A tryptophan in a loop of the target, a MIP18 family-like domain-containing protein, lay at the heart of the site, among threonines, glutamates and hydrophobic side chains. An 81-residue minibinder was modelled against this surface. All structures and binding effects described here were computed, and none was measured.

Target sequence: MKSRCQGRLKAGGNIKKSKATREKLLKALKNVPDPELGISIVDLGLVYDVKINQQGQVEVLMTLTTMGCPLFDLIRDPVEATLMKIKGVKNVTVNLTFEPPWSVERMTEEAKVKLGFF

Starting binder sequence: LSEEEIRRFFERQLERNPAFRFMYRHYRYAAQMGEERRREAMREFFRVFIHEMRKEGFDDFDEEEVRRIFERLLEEREANQ

Modelled complex:
Amino acid sequence: MKSRCQGRLKAGGNIKKSKATREKLLKALKNVPDPELGISIVDLGLVYDVKINQQGQVEVLMTLTTMGCPLFDLIRDPVEATLMKIKGVKNVTVNLTFEPPWSVERMTEEAKVKLGFF
Amino acid sequence: LSEEEIRRFFERQLERNPAFRFMYRHYRYAAQMGEERRREAMREFFRVFIHEMRKEGFDDFDEEEVRRIFERLLEEREANQ
């Protein structure tokens, strides 16, 4: 019964390994741009959900505003590559959905301003 | 403001404005998913068009007339696709 004052102020050194969290995954995805707009796919509201389980399996649920195989690959590959760099991620599956339909209200205020919504 | 001027502005936006093209792609996809989705995407896209018109100094126009012209433009492009 010692270590009364050991400071676990942050995840570091004491944890067997730093685990990816939903917030870390979303933060990383903010760095994945739409290829034409250069605006984050997160800020555009294209990412509907991100999950990770205890085995490090990540599922990304997202949409597109244009149907087509080549466009999905242009976004899917950077998404997978970006998330695979995060410690604790073992694989990434990107699932495409069109329900609910994407709408302007899913964009951040900054993205709306860049696209002419204010 | 004439219909021809509105049509030229639309075409210039498609050519030169990536954000406008993004909304056009969204509209085209939504139009394939049914009338309700098409109408919603049309409203969103028209808001962008009106914003771009006002940004360029067009501020004396009948918005409803512009909407009718905008809708005809989109129908014409769908017919050519």

The binder's second helix lay along target Glu36, Thr65, Thr66 and Trp102, while its third helix reached target Glu99, Pro101, Val104 and Phe117. Each round made replacements in the parent sequence, meaning the best binder up to that point.

## Round 1

Introduced into the parent sequence, proline 18 to isoleucine and glutamate 44 to aspartate produced a predicted loss in binding. Binder Pro18 had rested against target Glu36, and binder Glu44 had packed on target Ser103 and Val104 and hydrogen-bonded to the Val104 backbone. The variant could not be placed reliably on the target, so its contacts offered no explanation. The parent sequence was kept.

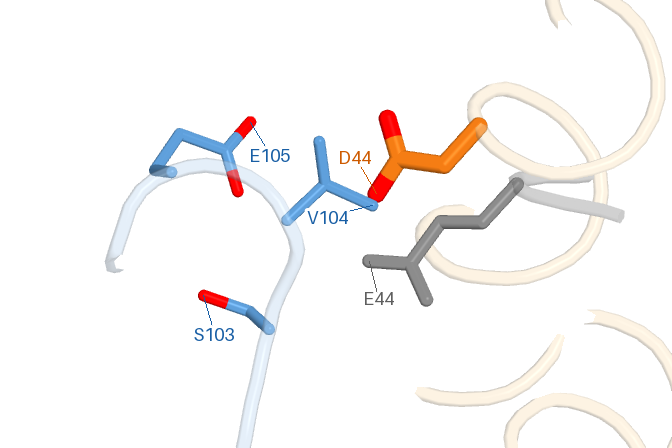
Binder glutamate 44 to aspartate near target Ser103, Val104 and Glu105, with the old side chain in gray, the new one in orange and target residues in blue. Each close-up shows one of several predicted models, with close polar atoms joined by dashes; some don't hold up in repeat predictions, and the text doesn't count them.

## Round 2

Following proline 18 to serine, arginine 21 to isoleucine and glutamate 40 to isoleucine, the target was expected to be bound less well. Binder Pro18 and Arg21 had both met target Glu36, the arginine through a salt bridge, while binder Glu40 had only grazed target Ser103. The variant's position was uncertain, leaving the cause open, and it was dropped.

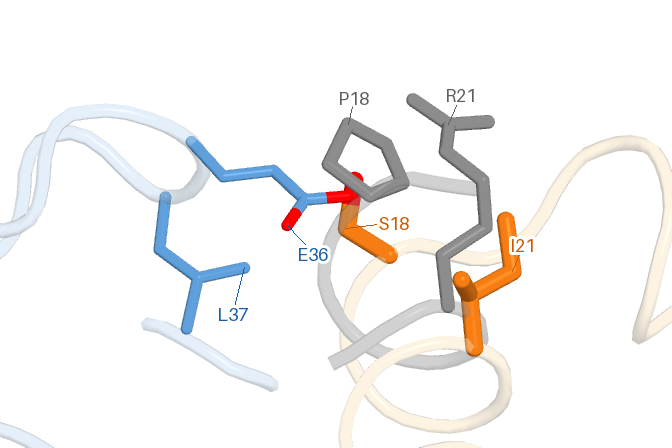
Binder proline 18 to serine and arginine 21 to isoleucine, with target Glu36 and Leu37.

## Round 3

After arginine 21 to tyrosine, phenylalanine 22 to leucine and arginine 37 to lysine, predicted binding was reduced. Binder Arg21 and Arg37 had paired with target Glu36 and Glu99, respectively, and binder Phe22 had sat among target Leu37, Leu44, Thr65, Trp102 and Leu115. No dependable complex emerged, but leucine may have filled that largely hydrophobic hollow less fully than a ring. The parent sequence stayed.

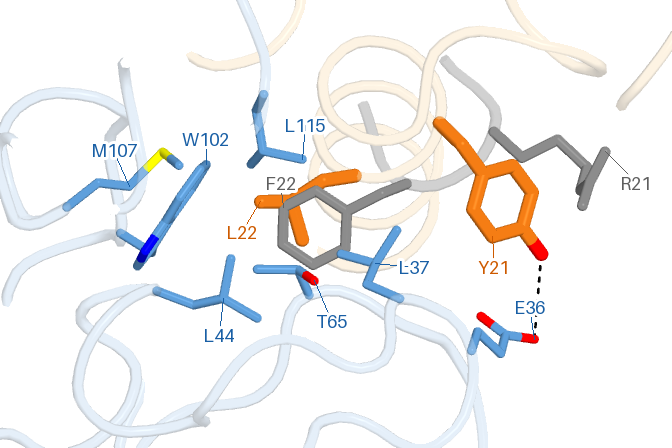
Binder phenylalanine 22 to leucine and arginine 21 to tyrosine, with target Glu36, Leu37, Trp102 and Leu115 among the residues drawn.

## Round 4

Carrying phenylalanine 22 to isoleucine and tyrosine 29 to methionine, the design was predicted to be a weaker binder. Binder Tyr29 had covered target Thr65, Thr66, Met67 and Phe98, beside the hollow occupied by binder Phe22. Both new side chains were hydrophobic but lacked a flat aromatic face, which may explain why the variant found no settled position. It was not kept.

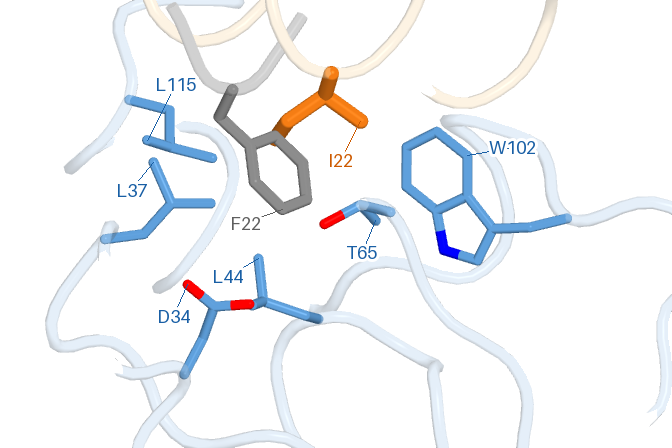
Binder phenylalanine 22 to isoleucine, with target residues including Leu37, Leu44, Trp102 and Leu115.

## Round 5

The variant with alanine 19 to leucine, phenylalanine 22 to glutamate and arginine 37 to valine was impaired in predicted binding and was discarded. Its placement was unreliable. Glutamate would have brought a charge into the hydrophobic hollow, valine could not pair with target Glu99, and leucine added bulk where binder Ala19 had touched target Leu115. Any of these could have contributed.

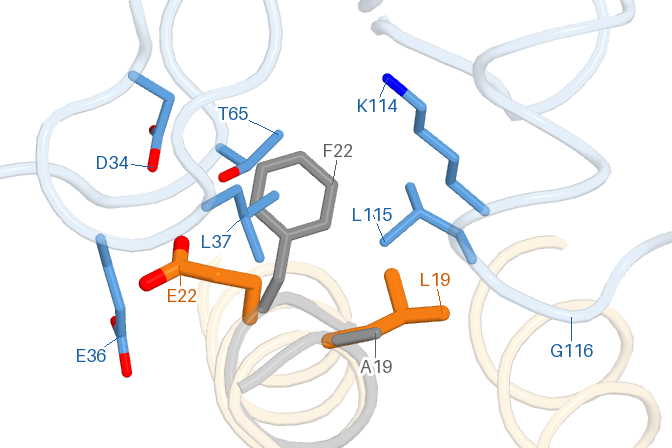
Binder phenylalanine 22 to glutamate and alanine 19 to leucine, laid onto the parent's pose near target Leu37, Thr65 and Leu115.

## Round 6

Following proline 18 to leucine, arginine 25 to tyrosine and glutamate 44 to valine, the modelled complex was less stable. Binder Arg25 had formed a salt bridge with target Glu36 and a hydrogen bond with target Thr66. Tyrosine lacked its charge, and valine lacked the carboxylate that had been available to target Val104. These were plausible costs, although no trustworthy structure confirmed them. The parent sequence was retained.

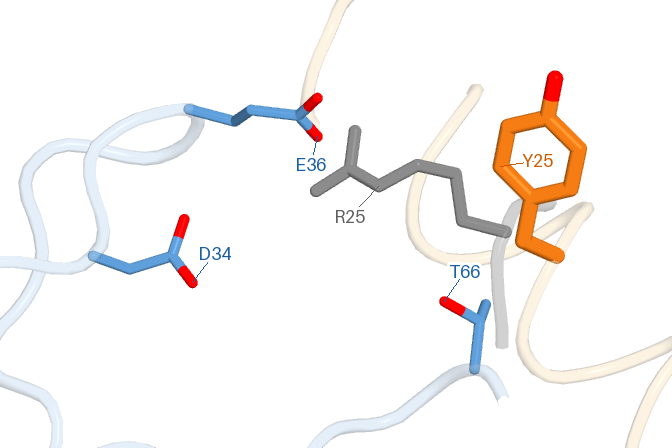
Binder arginine 25 to tyrosine, with target Asp34, Glu36 and Thr66.

## Round 7

Introduced together, proline 18 to isoleucine, arginine 21 to glutamine and arginine 47 to lysine produced a loss in computed binding. Binder Arg47 had only brushed target Phe117 and Phe118, while the other positions faced target Glu36. The variant's contacts could not be established, and it was set aside. Every variant lacking Pro18 had fared worse, though always with other replacements present.

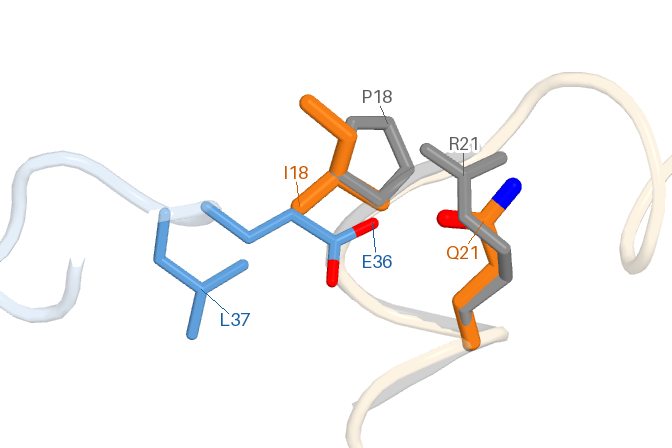
Binder proline 18 to isoleucine and arginine 21 to glutamine, laid onto the parent's pose beside target Glu36 and Leu37.

## Round 8

With arginine 25 to tyrosine, glutamate 40 to glutamine and histidine 51 to leucine, the target was predicted to be bound less well. Binder His51 had hydrogen-bonded to the backbone of target Gly116, which a leucine side chain cannot do, and position 25 again lost the charge facing target Glu36. With the binding arrangement unresolved, the effects could not be separated. The parent sequence stood.

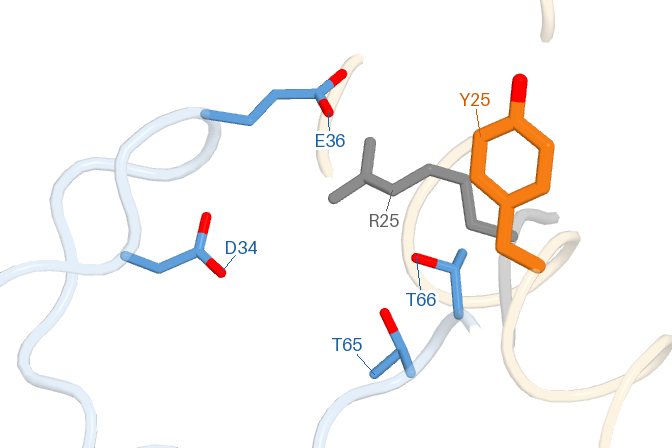
Binder arginine 25 to tyrosine, with target Asp34, Glu36, Thr65 and Thr66.

## Round 9

Following alanine 19 to valine, arginine 25 to leucine and histidine 26 to isoleucine, modelled binding was reduced. Binder His26 had lain against target Thr65 and Trp102. The variant had no well-defined position and was dropped. Purely hydrocarbon side chains probably suited this partly polar stretch poorly, particularly opposite target Glu36.

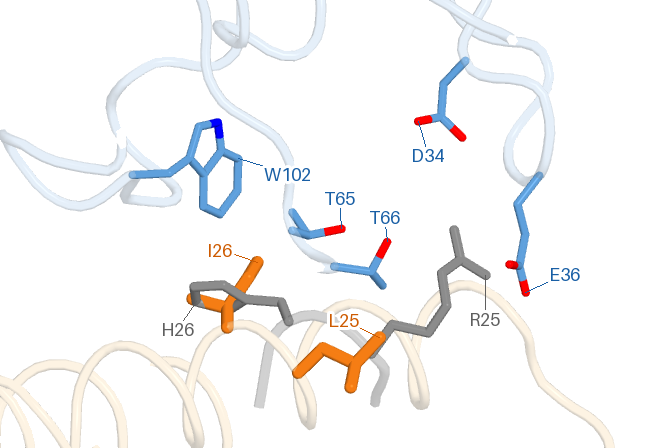
Binder arginine 25 to leucine and histidine 26 to isoleucine, with target residues including Glu36, Thr65, Thr66 and Trp102.

## Round 10

Carrying alanine 19 to aspartate, arginine 37 to threonine and glutamate 44 to isoleucine, the design was expected to bind more weakly. No credible complex was obtained. Aspartate would have set a charge against target Leu115, threonine was probably too short to reach target Glu99, and isoleucine offered no side-chain hydrogen bond to target Val104. The starting design remained the parent sequence.

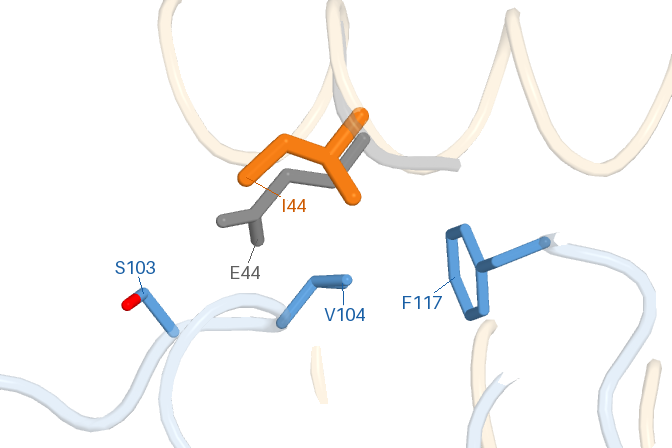
Binder glutamate 44 to isoleucine, laid onto the parent's pose near target Ser103, Val104 and Phe117.

## Round 11

The variant with tyrosine 29 to phenylalanine, arginine 37 to histidine and glutamate 44 to aspartate was greatly improved in predicted binding and became the parent sequence. Binder Phe29 kept the tyrosine's packing on target Thr65, Thr66, Met67 and Phe98, suggesting that the hydroxyl was dispensable. Binder His37 traded the salt bridge with target Glu99 for a hydrogen bond, stayed on Pro101, and added packing on Phe98 and a hydrogen bond to its backbone. Binder Asp44 kept the bond to the target Val104 backbone and gained one to Ser103.

Elsewhere, binder His26 acquired a hydrogen bond to the target Thr65 backbone, and binder Phe22 gained target Thr66 while losing Leu44. The gain came even though binder Arg21 lost its salt bridge and binder Glu36 approached the like-charged target Glu99. Shorter polar side chains may have seated the helix better on the target loop, but no replacement could be credited alone, and Asp44 had also appeared in the weaker variant of round 1.

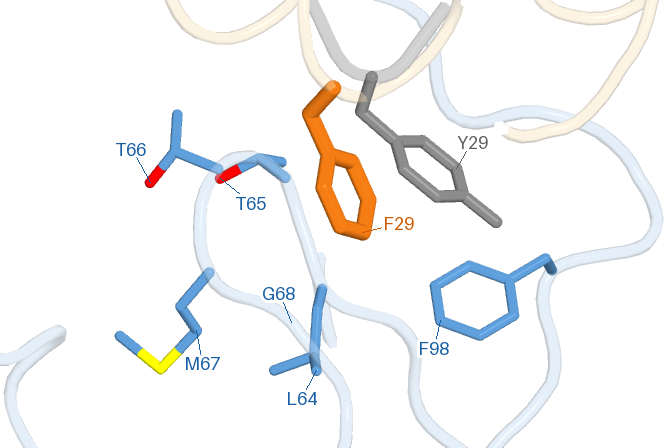
Binder tyrosine 29 to phenylalanine, with target residues including Thr65, Thr66, Met67 and Phe98.

## Round 12

Following glutamate 36 to tryptophan, histidine 37 to methionine and aspartate 44 to isoleucine, the computed complex was far less stable. Binder Trp36 stayed on target Pro101 and removed the like-charge approach to target Glu99. Binder Met37 and Ile44 preserved the packing of their predecessors but none of their hydrogen bonds, and binder His51 left target Phe118. Packing alone apparently could not satisfy this loop, and the variant was discarded.

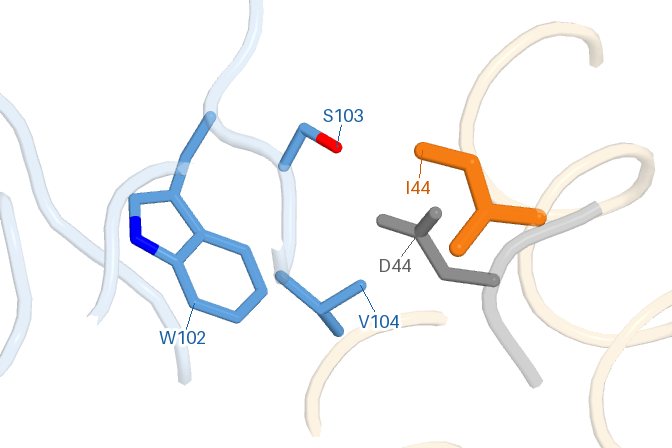
Binder aspartate 44 to isoleucine, with target Trp102, Ser103 and Val104.

## Round 13

Introduced into the parent sequence, methionine 23 to phenylalanine and histidine 37 to phenylalanine produced a large predicted loss in binding. Binder Phe23 kept target Phe117 but touched Leu115 instead of Val104. Binder Phe37 retained only target Pro101, and binder Asp44 lost its bond to target Ser103. The return of the binder Arg21 salt bridge did not compensate. A ring without polar atoms seemed a poor substitute for histidine, and the parent sequence was kept.

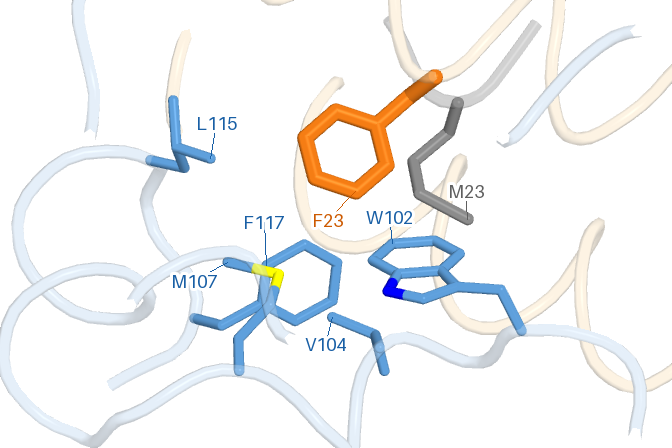
Binder methionine 23 to phenylalanine, with target residues including Trp102, Val104, Leu115 and Phe117.

## Round 14

After aspartate 44 to glutamate and glutamate 52 to aspartate, the target was predicted to be bound much less well. Binder Glu44 still bonded to the target Val104 backbone but no longer to Ser103, and binder His26 lost its bond to target Thr65. Position 52 only skimmed target Gly116 in either form, so the longer side chain at 44 was the likelier cause. The variant was not carried forward.

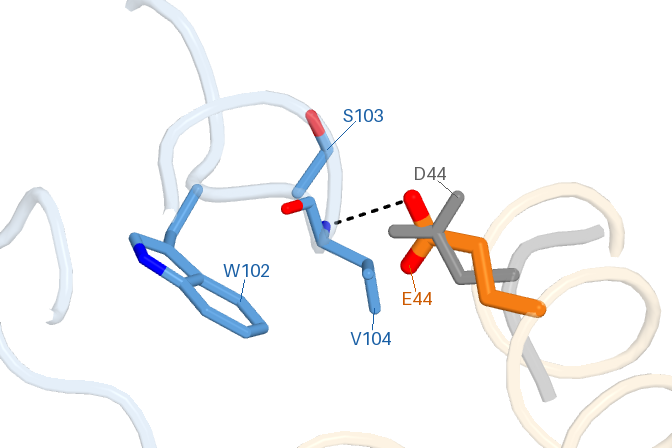
Binder aspartate 44 to glutamate, with target Trp102, Ser103 and Val104.

## Round 15

Following alanine 19 to glycine and arginine 25 to lysine, predicted binding was enhanced, and the variant became the parent sequence. Binder Ala19 had packed on target Leu115 and Phe117, whereas Gly19 formed a backbone-to-backbone hydrogen bond with Leu115. Binder Phe22 also regained contact with that leucine. Binder Lys25 preserved the salt bridge to target Glu36 and the packing on Thr66. Removing the methyl group may have allowed a closer approach, although the replacements were not tested separately.

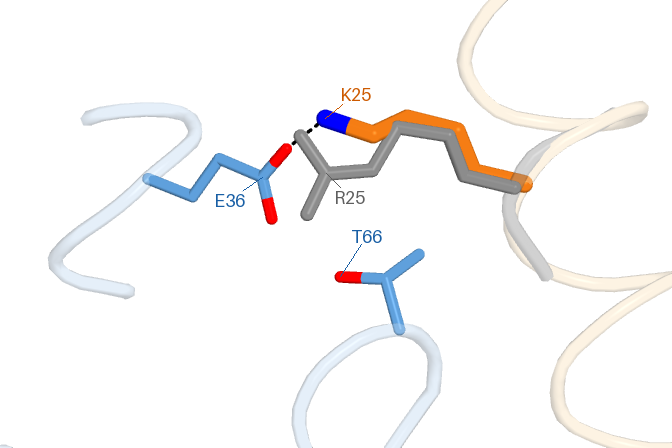
Binder arginine 25 to lysine, with target Glu36 and Thr66.

## Round 16

Carrying phenylalanine 22 to tyrosine, histidine 26 to lysine and glutamate 36 to aspartate, the design was predicted to be a much weaker binder. It could not be positioned with confidence and was dropped. Tyrosine would have added a hydroxyl among target Leu37, Trp102, Leu115 and Phe117, and lysine replaced the ring held against target Thr65 and Trp102. Either could have been costly, while aspartate retained the negative charge that had lain near target Glu99.

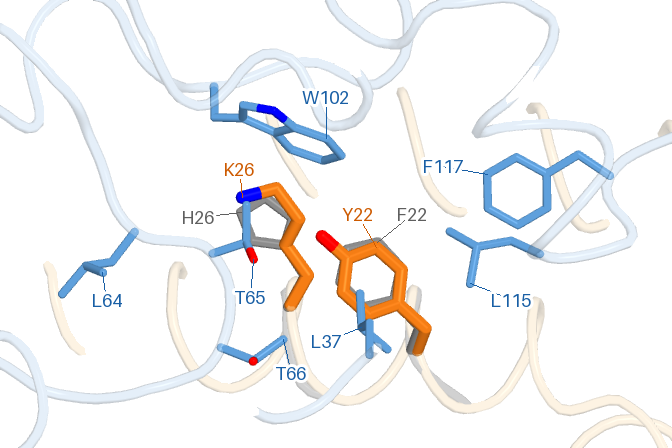
Binder phenylalanine 22 to tyrosine and histidine 26 to lysine, laid onto the parent's pose near target Leu37, Thr65, Trp102 and Leu115.

## Round 17

The variant with glutamate 40 to isoleucine, histidine 51 to lysine and glutamate 52 to alanine was improved in predicted binding and became the parent sequence. Binder Ile40 extended the packing on target Pro101 to Ser103, binder Lys51 rested on target Phe118 as histidine had, and binder Ala52 made no lasting contact. Binder Phe22 and Lys25 lost their packing on target Thr66, and binder Phe29 lost target Leu64. A hydrophobic side chain on the proline, or less negative charge near an acidic loop, may have helped, though Ile40 had also been in the weaker variant of round 2.

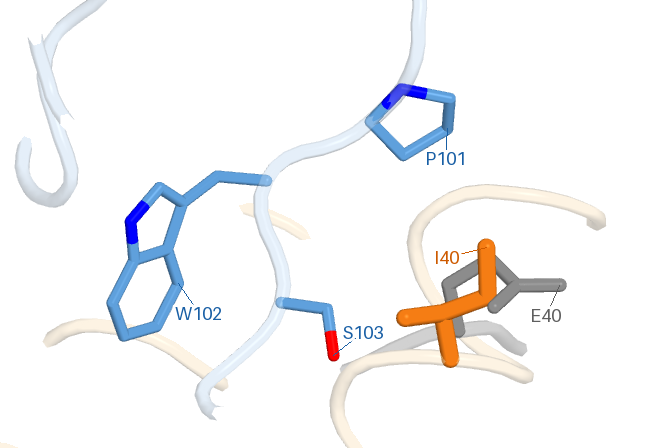
Binder glutamate 40 to isoleucine, with target Pro101, Trp102 and Ser103.

## Round 18

Following asparagine 17 to glutamate, glycine 19 to alanine and histidine 26 to leucine, the modelled complex was much less stable. Binder Glu17 lost the asparagine's faint contact with target Leu115, while binder Ala19 packed on Leu115 and Phe117, which glycine had by then only grazed. Binder Leu26 still touched target Thr65 and Trp102 but lacked the hydrogen bond to the Thr65 backbone, and binder Asp44 lost its packing on target Ser103. The missing bond and the restored methyl group were both plausible causes. The parent sequence was retained.

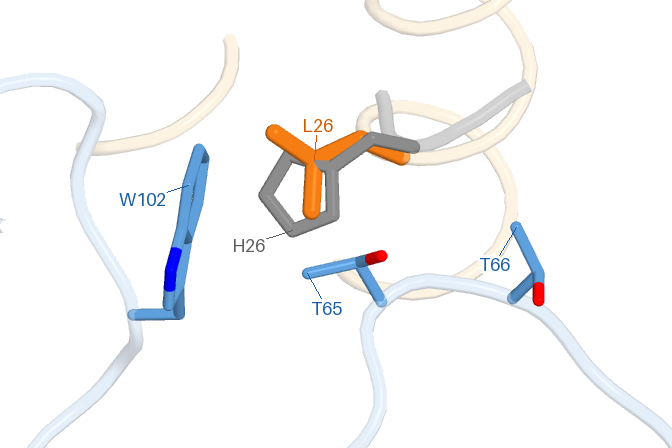
Binder histidine 26 to leucine, with target Thr65, Thr66 and Trp102.

## Round 19

Introduced into the parent sequence, phenylalanine 29 to threonine and aspartate 44 to leucine produced a large loss in predicted binding. The variant had no reliable placement and was discarded. Threonine was probably too small to span target Thr65, Thr66, Met67 and Phe98, and leucine could not reproduce the aspartate's hydrogen bonds to target Ser103 and Val104.

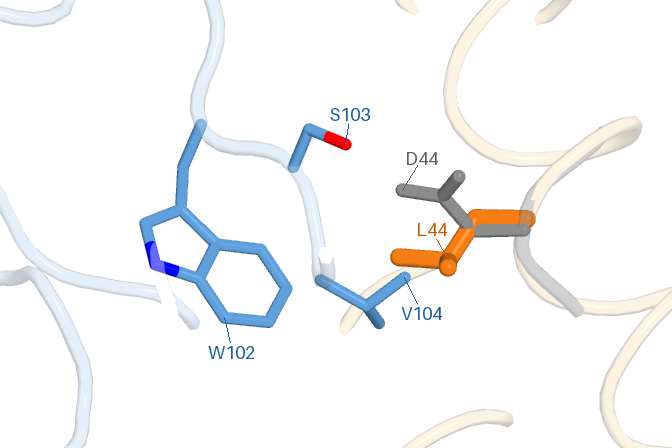
Binder aspartate 44 to leucine, laid onto the parent's pose beside target Trp102, Ser103 and Val104.

## Final design

The best design was that of round 17, which also carried the replacements of rounds 11 and 15. It was predicted to bind far better than the starting design, and its interface was modelled with confidence.

Final binder sequence: LSEEEIRRFFERQLERNPGFRFMYKHYRFAAQMGEEHRRIAMRDFFRVFIKAMRKEGFDDFDEEEVRRIFERLLEEREANQ

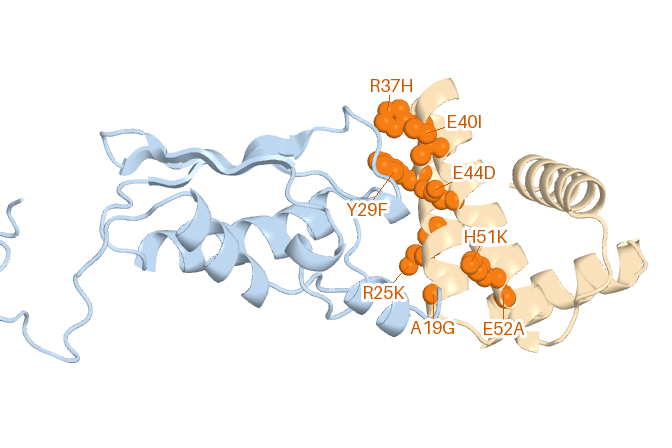
The whole final complex, with the target in pale blue, the binder in pale orange and side chains that differ from the start as orange spheres.

## What the predictions favored

Because replacements always came in groups, the preferences at individual positions were inferences. On the binder's second helix, the predictions favored phenylalanine at 22, against target Leu37, Trp102 and Leu115, and an aromatic ring at 29, over target Met67 and Phe98. They also favored a very small residue at 19, methionine at 23 against target Val104 and Phe117, a positive charge at 25 for target Glu36, and histidine at 26 for the target Thr65 backbone.

On the third helix, they favored compact hydrogen-bonding side chains: histidine at 37 for target Phe98 and Glu99, and aspartate at 44 for target Ser103 and Val104. Binder Ile40 covered target Pro101 between them. Binder Arg43 and Arg47 added polar contacts to target Ser103 and Glu105, while binder Met33, Val48 and Lys51 packed on target Phe98, Phe117 and Phe118, respectively.

The predictions disfavored variants that replaced binder Pro18 or Phe22, enlarged position 19, removed the ring at 29 or neutralized position 25. They also consistently disfavored those with hydrophobic replacements at 26, 37 or 44, which could preserve packing but gave up hydrogen bonds to the target's loops.